# A nanobody against PPR containing-like protein

Target, PPR containing-like protein: MLSKGQGTTMGTYAQLIQALDMDHRANEAHEFWLKKIGRDLHSVPWKLCNRMISIYYRNNMLENLIKLFKGLEAFDRQHPEKSIVQKVADSYEMLGLLEEKERVLEKYNHLFIEAAKGQNKKHRNASSKKNKKSGKPKK

Starting nanobody, numbered sequentially along its chain: QVQLVESGGGLVQAGGSLRLSCAASGFTFSDDIAAWYRQAPGKEREWVAAINSDGRYMKYADSVKGRFTISRDNAKNTVYLQMNSLKPEDTAVYYCYVVNVDDYWGQGTQVTVSA

A model of the two together, with the target as the first chain:
């Protein structure tokens, strides 16, 4: 039955992209995402974003993973899960984008250090807050 | 060459308006999310606004909501920031950003709001 959960269109989309991934059709899940979901990154539920990021990671679609995450950041979306930030950082490293890896780990460092005893606030040298150079380096 | 070029900054009195433009050359960004950031002297760069690829959805920082409007003209490969009711705390370099694996940033355009 395909019409259960009326008013939860995103729930139906989540089941579809999961089924496509389980059937080894990750490229079709990606195309469906772009067509139906990815236009709304300002409001798409984090659970669905996390699922798609995991699909990209499992299938080595690293540039798509990074572009999705950057879209979420561009809308100032809050509170990514630690596991997703780790996948993003790993993806940057695999693509050789080490400066971007450092940026994402620094920005979300609070997700990784809260377990420390002492409950001290994060302390950081702020002297490295420079923008990238003007112009775009060639890849 | 891939470039983003901001324009439209300047000196304006409090309560005034400015319109910033960001034009892309060497690539087409009609399928990409665009955003504006700003950085005041001695402060961290802060997010200001974002717009989705077809221009239907916009999101704003609380500090600018109701005063700033982001828009885009995909036929001209350009993003805009209309800034109304400007305040001295809006003084900053404003940067255009387009989502891509390699991140495209402009050089920035200075906005100075005098009391």
């Amino acid at each position: 039955m395909l019409s259960k959960g009326q008013g939860t269109t995103m729930g139906t989309y989540a089941q579809l992209i999961q089924a496509l991934d389980m059937d080894h059709r990750a490229n079709e899940a990606h195309e469906f995402w772009l067509k139906k979901i990815g236009r709304d990154l300002h409001s798409v539920p984090w659970k669905l974003c996390n699922r798609m990021i995991s699909i990209y990671y499992r299938n080595n679609m690293l540039e798509n993973l990074i572009k999705l995450f950057k879209g979420l950041e561009a809308f100032d979306r809050q509170h990514p899960e630690k596991s997703i930030v780790q996948k993003v950082a790993d993806s940057y490293e695999m693509l050789g984008l080490l400066e971007e890896k450092e940026r994402v780990l620094e920005k979300y460092n609070h997700l990784f250090i809260e377990a420390a005893k002492g409950q001290n606030k994060k302390h950081r040298n702020a002297s490295s807050k420079k923008n990238k150079k003007s112009g775009k380096p060639k890849k | 060459q891939v470039q983003l070029v901001e324009s439209g900054g300047g000196l304006v009195q409090a309560g005034g308006s400015l319109r910033l433009s960001c034009a892309a050359s060497g690539f087409t960004f009609s399928d990409d999310i665009a955003a504006w950031y700003r950085q005041a002297p001695g402060k961290e760069r802060e997010w200001v606004a974002a717009i989705n690829s077809d221009g239907r959805y916009m999101k704003y920082a609380d500090s600018v909501k109701g005063r700033f409007t982001i828009s885009r003209d995909n036929a001209k490969n350009t993003v805009y920031l209309q800034m109304n009711s400007l305040k001295p705390e809006d003084t900053a370099v404003y940067y255009c950003y387009v989502v891509n694996v390699d991140d495209y940033w402009g050089q920035g355009t200075q906005v100075t709001v005098s009391a």

All structures, and all judgments of whether a mutation strengthened, weakened or preserved binding, were computed rather than measured.

## CDR3 and the patch around target Phe75

The binder with Tyr97Trp/Asn100Ile was predicted to roughly match the parent, meaning the best design so far, here the starting nanobody. In CDR3, the larger Trp97 rested against target Lys70 and Ala74, which tyrosine had only grazed, and Ile100 kept the backbone hydrogen bond to Lys70. Gains may have been offset by losses elsewhere, including the salt bridge from binder Asp32 to target Lys67. Neither mutation was kept.

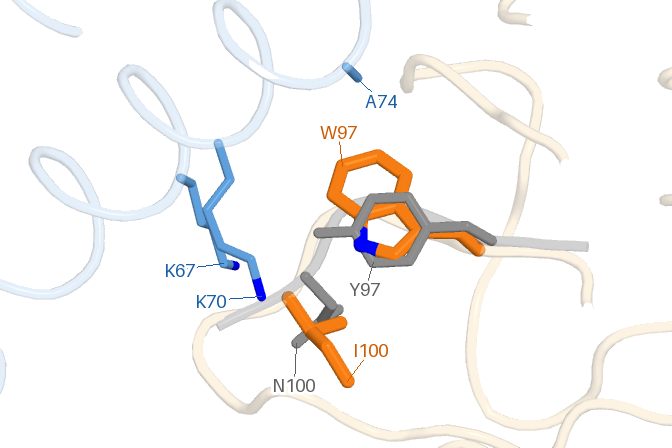
Tyr97Trp/Asn100Ile, with old side chains in gray, new ones in orange, and target Lys67, Lys70 and Ala74 in blue. Each close-up shows one of several predicted models, with close polar atoms joined by dashes; the text follows the consensus of the predictions, so the two can differ.

For Ile33Leu/Tyr57Phe, the predicted outcome was a large loss of affinity. Ile33 in CDR1 had nestled against target Leu41, Gly71 and Phe75, and Tyr57 in CDR2 against target His42. The variant could not be placed reliably, so either leucine's different branching or the missing hydroxyl could have mattered.

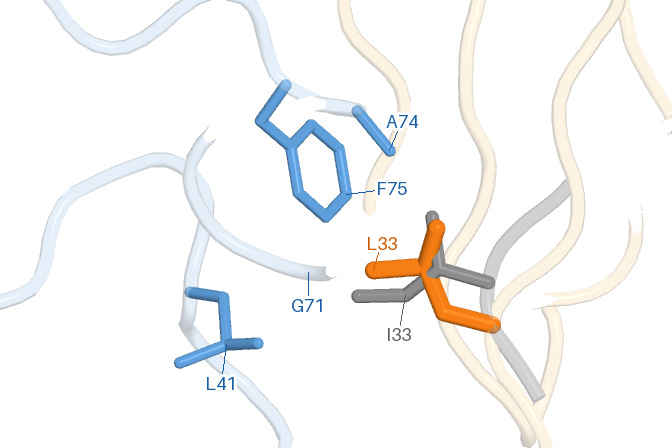
Ile33Leu beside target Leu41, Gly71, Ala74 and Phe75.

When Met58Thr was introduced into the parent, predicted binding was essentially unchanged. The pose shifted, but neither side chain at this CDR2 position made a steady contact with the target, and the parent stayed as it was.

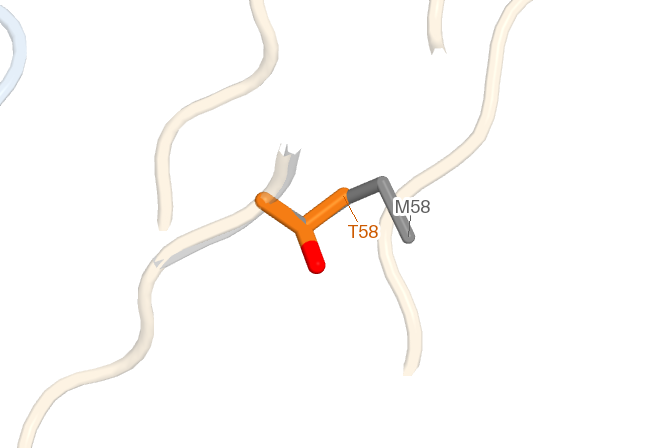
Met58Thr, with the old binder laid onto the new pose and no target residue near enough to draw.

The binder with Lys59Trp/Val99Asp was predicted to fall far below the parent. Lys59 in CDR2 had lain against target Phe75 and hydrogen-bonded to its backbone, while Val99 in CDR3 had touched target Lys70 and Gly71. No dependable pose emerged, but losing that bond and burying a carboxylate were both plausible costs.

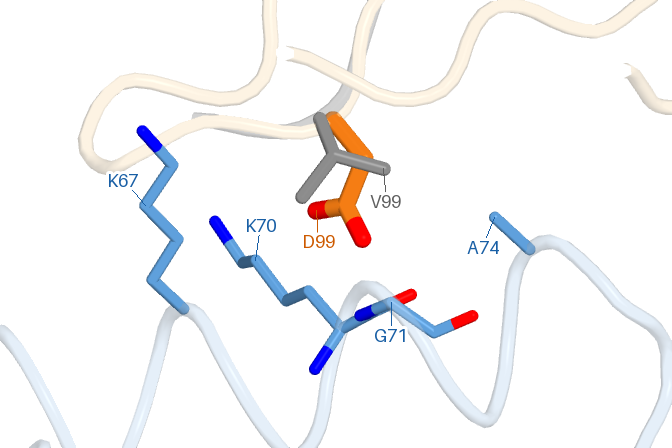
Val99Asp laid onto the parent's pose, near target Lys67, Lys70, Gly71 and Ala74.

For Ala50Leu/Asp102Leu, the computed outcome was a steep drop in affinity. Ala50 in CDR2 had sat against target Phe75, whereas Asp102 in CDR3 had only brushed target Lys70 and Leu97. Leucine may have been too bulky at position 50, but the new pose was uncertain and this design did not separate the mutations.

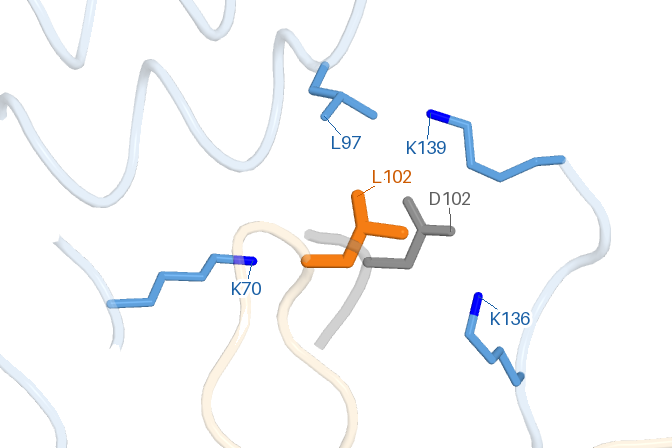
Asp102Leu laid onto the parent's pose, near target Lys70 and Leu97.

## The target's Arg39 loop and Lys70 helix

When Ser53Asp/Met58Thr was introduced, predicted binding improved, and this design became the parent. Ser53 in CDR2 had lacked a steady partner, but Asp53 formed a salt bridge with target Arg39. The pose shifted, bringing binder Tyr57 against target Arg39 and binder Lys59 against target His42, though binder Arg56 also approached the like charge of Arg39. Thr58 hardly reached the target and had been neutral alone, so the aspartate probably drove the gain.

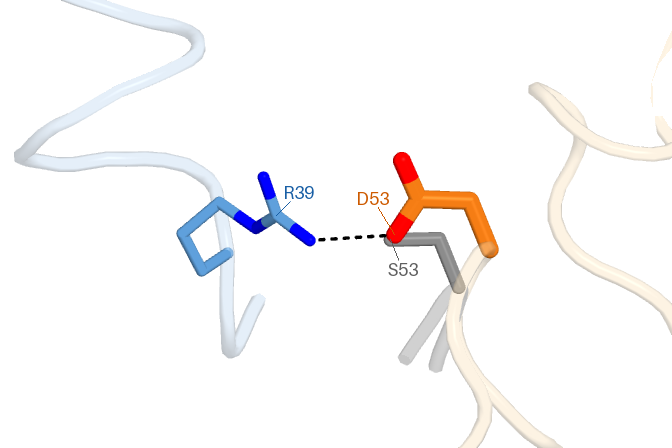
Ser53Asp beside target Arg39.

The binder with Asn100Asp was predicted to underperform the new parent by a wide margin. This CDR3 position kept its backbone hydrogen bond to target Lys70 while the pose shifted. The contacts did not explain the loss.

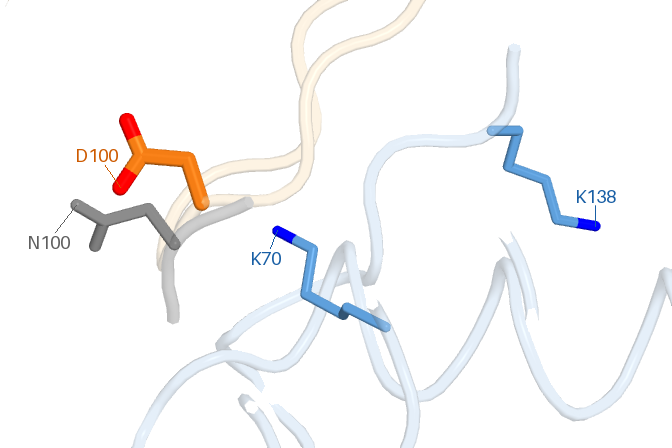
Asn100Asp with target Lys70 and Lys138.

For Ala50Val/Tyr57Ile, the prediction was much lower affinity, with no well-defined pose. In the parent's CDR2, Ala50 had met target Phe75, and Tyr57 had lain along target Arg39 and Asp40. Crowding at position 50 was again a possible cause, as was removal of the aromatic ring.

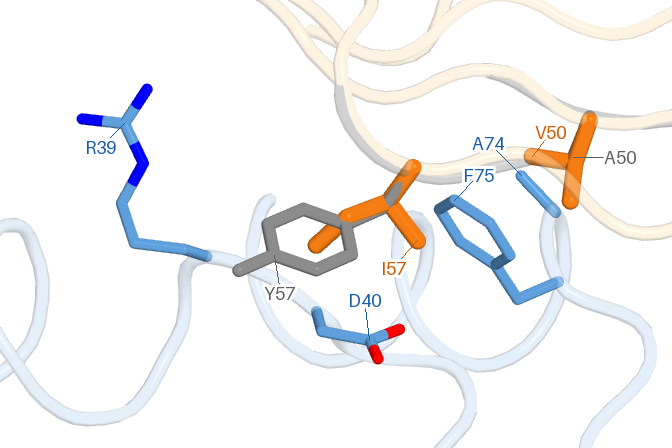
Ala50Val/Tyr57Ile laid onto the parent's pose, near target Arg39, Asp40, Ala74 and Phe75.

When Asn52Ile/Asn100Val was introduced, modelled binding was greatly weakened. Asn52 in CDR2 had hydrogen-bonded to the backbone of target Arg39 and touched target Phe75, while Asn100 had bonded to target Lys70 through its own backbone. Isoleucine's side chain cannot hydrogen-bond, which made position 52 a suspect, but there was no trustworthy pose to check.

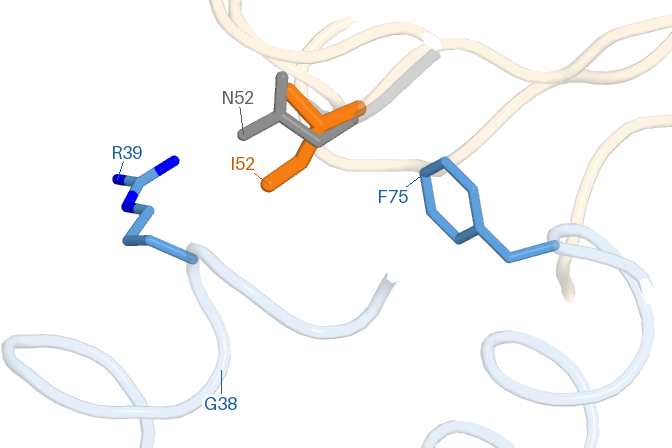
Asn52Ile beside target Gly38, Arg39 and Phe75.

## The CDR3 tip and the end of CDR2

The binder with Asp102Leu was predicted to outbind the parent, and it was carried forward. In a shifted pose, Leu102 kept the backbone hydrogen bond that the parent's Asp102 made to target Lys70 and added packing against target Leu97. A nonpolar side chain apparently suited that neighbor better than a charge. This also pointed to Ala50Leu as the problem in the earlier pair, although the parent had changed since.

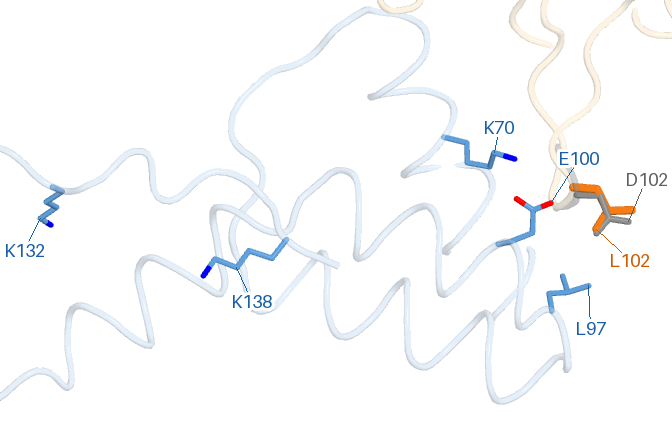
Asp102Leu with target Lys70, Leu97 and Glu100.

For Val101Asp, the predicted outcome was a large loss of affinity. Val101 in CDR3 had fitted against Glu63, Ile66 and Lys67 on the target helix, but aspartate only skimmed Lys67. Binder Tyr57 and Lys59 also lost their packing on the target's Arg39 loop. A carboxylate was probably unwelcome beside the target's nonpolar Ile66 and acidic Glu63.

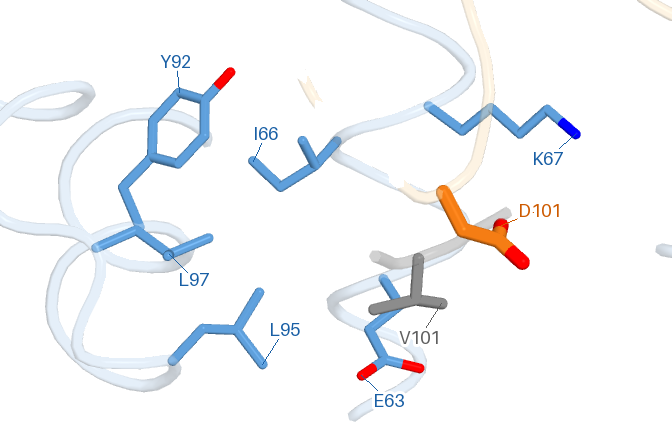
Val101Asp among target Glu63, Ile66, Lys67 and Tyr92.

When Lys59Trp/Asn100Gln was introduced, computed binding fell sharply and the binder had no clear placement. Lys59 had contacted target His42 and Phe75 and bonded to the latter's backbone, while Asn100 had bonded to target Lys70. Both designs carrying Trp59 fared badly, suggesting that a bulky ring could not replace the flexible lysine, though it was never tested alone.

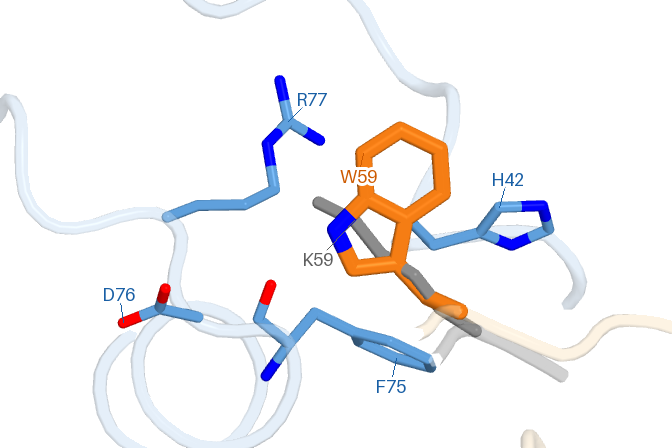
Lys59Trp beside target His42, Phe75, Asp76 and Arg77.

The binder with Val99Lys was predicted to bind far more weakly than the parent. Val99 had lain against target Lys67, Lys70 and Gly71. The variant gave no reliable pose, possibly because a long, positive side chain fitted poorly so near the helix and its two lysines.

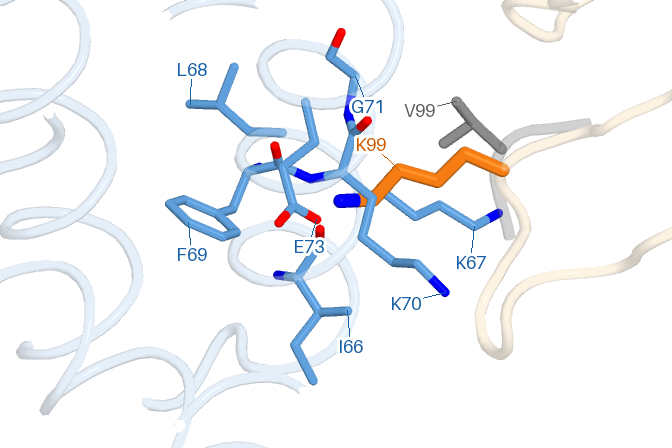
Val99Lys laid onto the parent's pose, near target Lys67, Lys70, Gly71 and Glu73.

## Polar edges and nonpolar center

For Tyr57Ser/Asn100Asp, the predicted outcome was a gain of affinity, and both mutations entered the parent. Ser57 gave up tyrosine's packing on target Arg39, stayed against target Asp40 and hydrogen-bonded to both Asp40 and His42. Asp100 kept the backbone bond to target Lys70 and added a salt bridge to target Lys67. Asn100Asp alone had lacked that bridge and done much worse, so its effect seemed to depend on context, perhaps binder Ser57 or Leu102. Neither mutation could be credited separately.

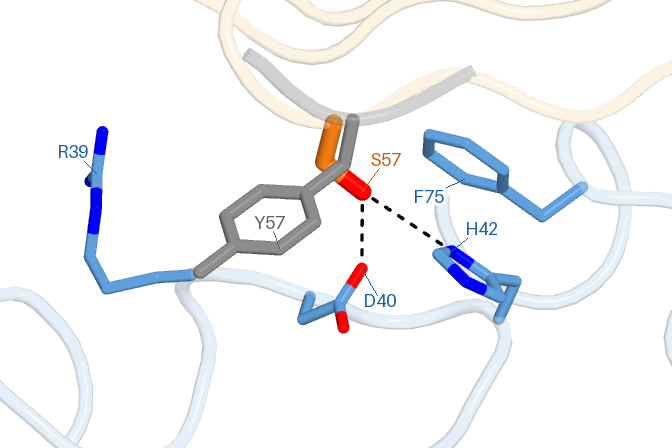
Tyr57Ser with target Arg39, Asp40, His42 and Phe75.

When Asp103Glu was introduced, predicted binding stayed about the same, and the mutation was not kept. Asp103 in CDR3 had formed salt bridges with target Lys70 and Arg103. The longer glutamate retained the first and rested against Arg103, suggesting that either acid suited this basic spot.

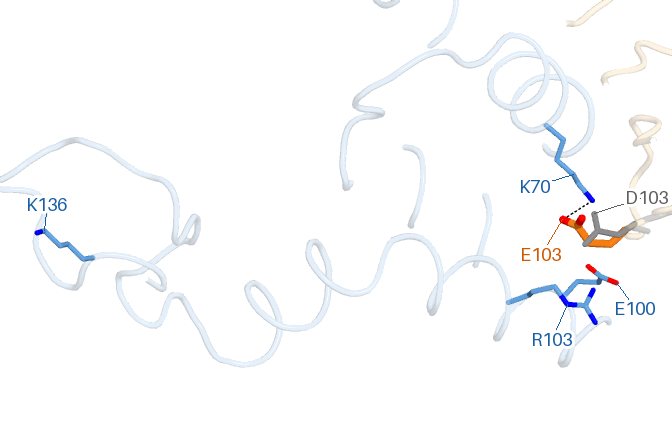
Asp103Glu near target Lys70, Glu100 and Arg103.

The binder with Ala50Val/Val101Tyr was predicted to trail far behind the parent. Ala50 had contacted target Phe75, while Val101 had packed against target Glu63, Ile66 and Lys67 and made backbone hydrogen bonds to target Lys70 and Tyr92. Either larger side chain might have overfilled its site, but the pose was too uncertain to tell.

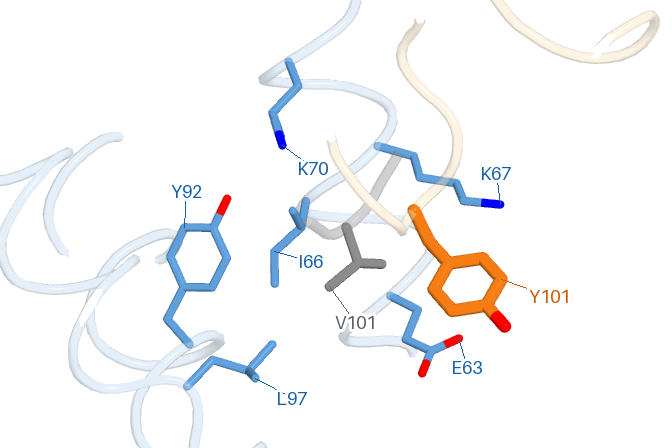
Val101Tyr laid onto the parent's pose, among target Glu63, Ile66, Lys67, Lys70 and Tyr92.

For Asp53Ser/Ser57Tyr, which restored two starting residues, the computed outcome was a large loss of affinity. Ser53 lost the salt bridge to target Arg39, and Tyr57 merely leaned on target His42 where serine had hydrogen-bonded to it and to Asp40. Binder Lys59 also lost contact with His42. This supported the joint value of the polar contacts to this loop.

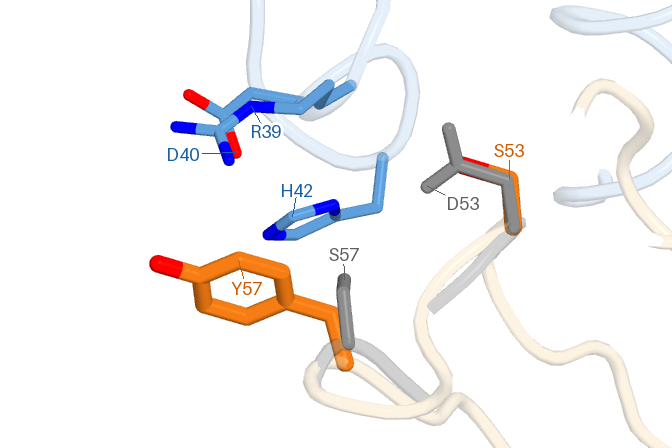
Asp53Ser/Ser57Tyr near target Arg39, Asp40 and His42, with the old binder laid onto the new pose.

When Ile33Phe/Ile51Leu was introduced, predicted binding was weakened. Phe33 still reached target Leu41 and Phe75 but no longer Gly71, and binder Asn52 lost its packing on Phe75. Position 51 in CDR2 only grazed Phe75 with either side chain, so the larger ring at 33 was the likelier, though unproven, cause.

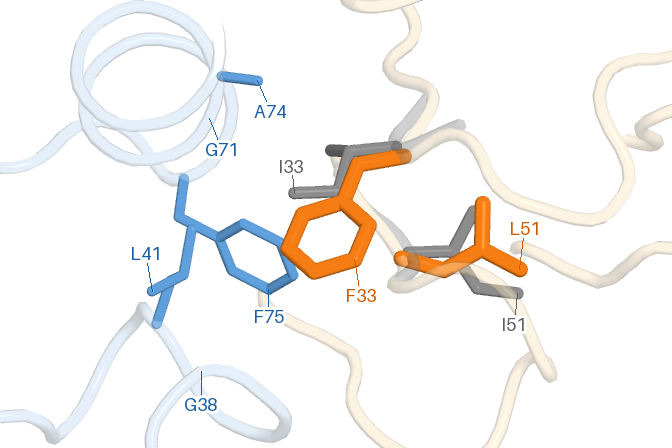
Ile33Phe/Ile51Leu with target Leu41, Gly71, Ala74 and Phe75.

## The interface as a whole

The best design carried Ser53Asp/Tyr57Ser/Met58Thr/Asn100Asp/Asp102Leu. It was predicted to bind far better than the starting nanobody, with a confidently modelled interface.

Final sequence: QVQLVESGGGLVQAGGSLRLSCAASGFTFSDDIAAWYRQAPGKEREWVAAINDDGRSTKYADSVKGRFTISRDNAKNTVYLQMNSLKPEDTAVYYCYVVDVLDYWGQGTQVTVSA

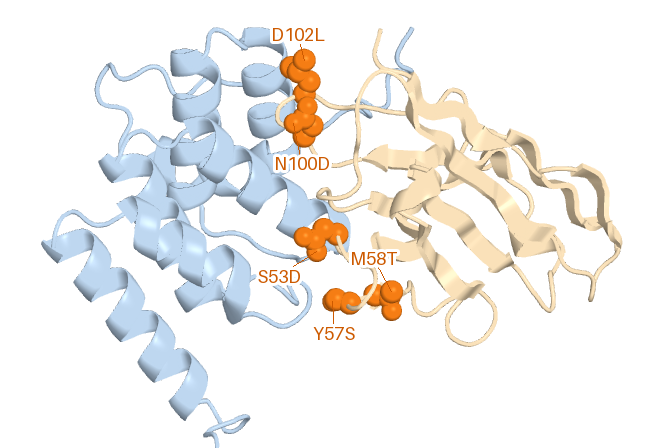
The final complex, with the target pale blue, the binder pale orange and side chains that differ from the start as orange spheres.

The predictions favored surrounding target Phe75 with binder Ile33, framework Trp47, a small Ala50, and the hydrogen-bonding Asn52 and Lys59. At the neighboring loop, they favored acidic Asp53, alongside Asp54, facing target Arg39, and a small polar Ser57 facing target Asp40 and His42.

In CDR3, they favored compact nonpolar valines at 99 and 101 against the target helix, leucine at 102 against target Leu97, and an acid at 103. Target Lys70 paired with that acid and with the backbone of binder residues 100 to 102. Binder Asp100, facing target Lys67, was favored only in the company of Ser57 and Leu102.

The predictions argued against lysine at 99 and aspartate at 101. Less directly, through paired mutations, they also disfavored aspartate at 99, added bulk at 50, 59 or 101, and replacing Ile33 or Asn52.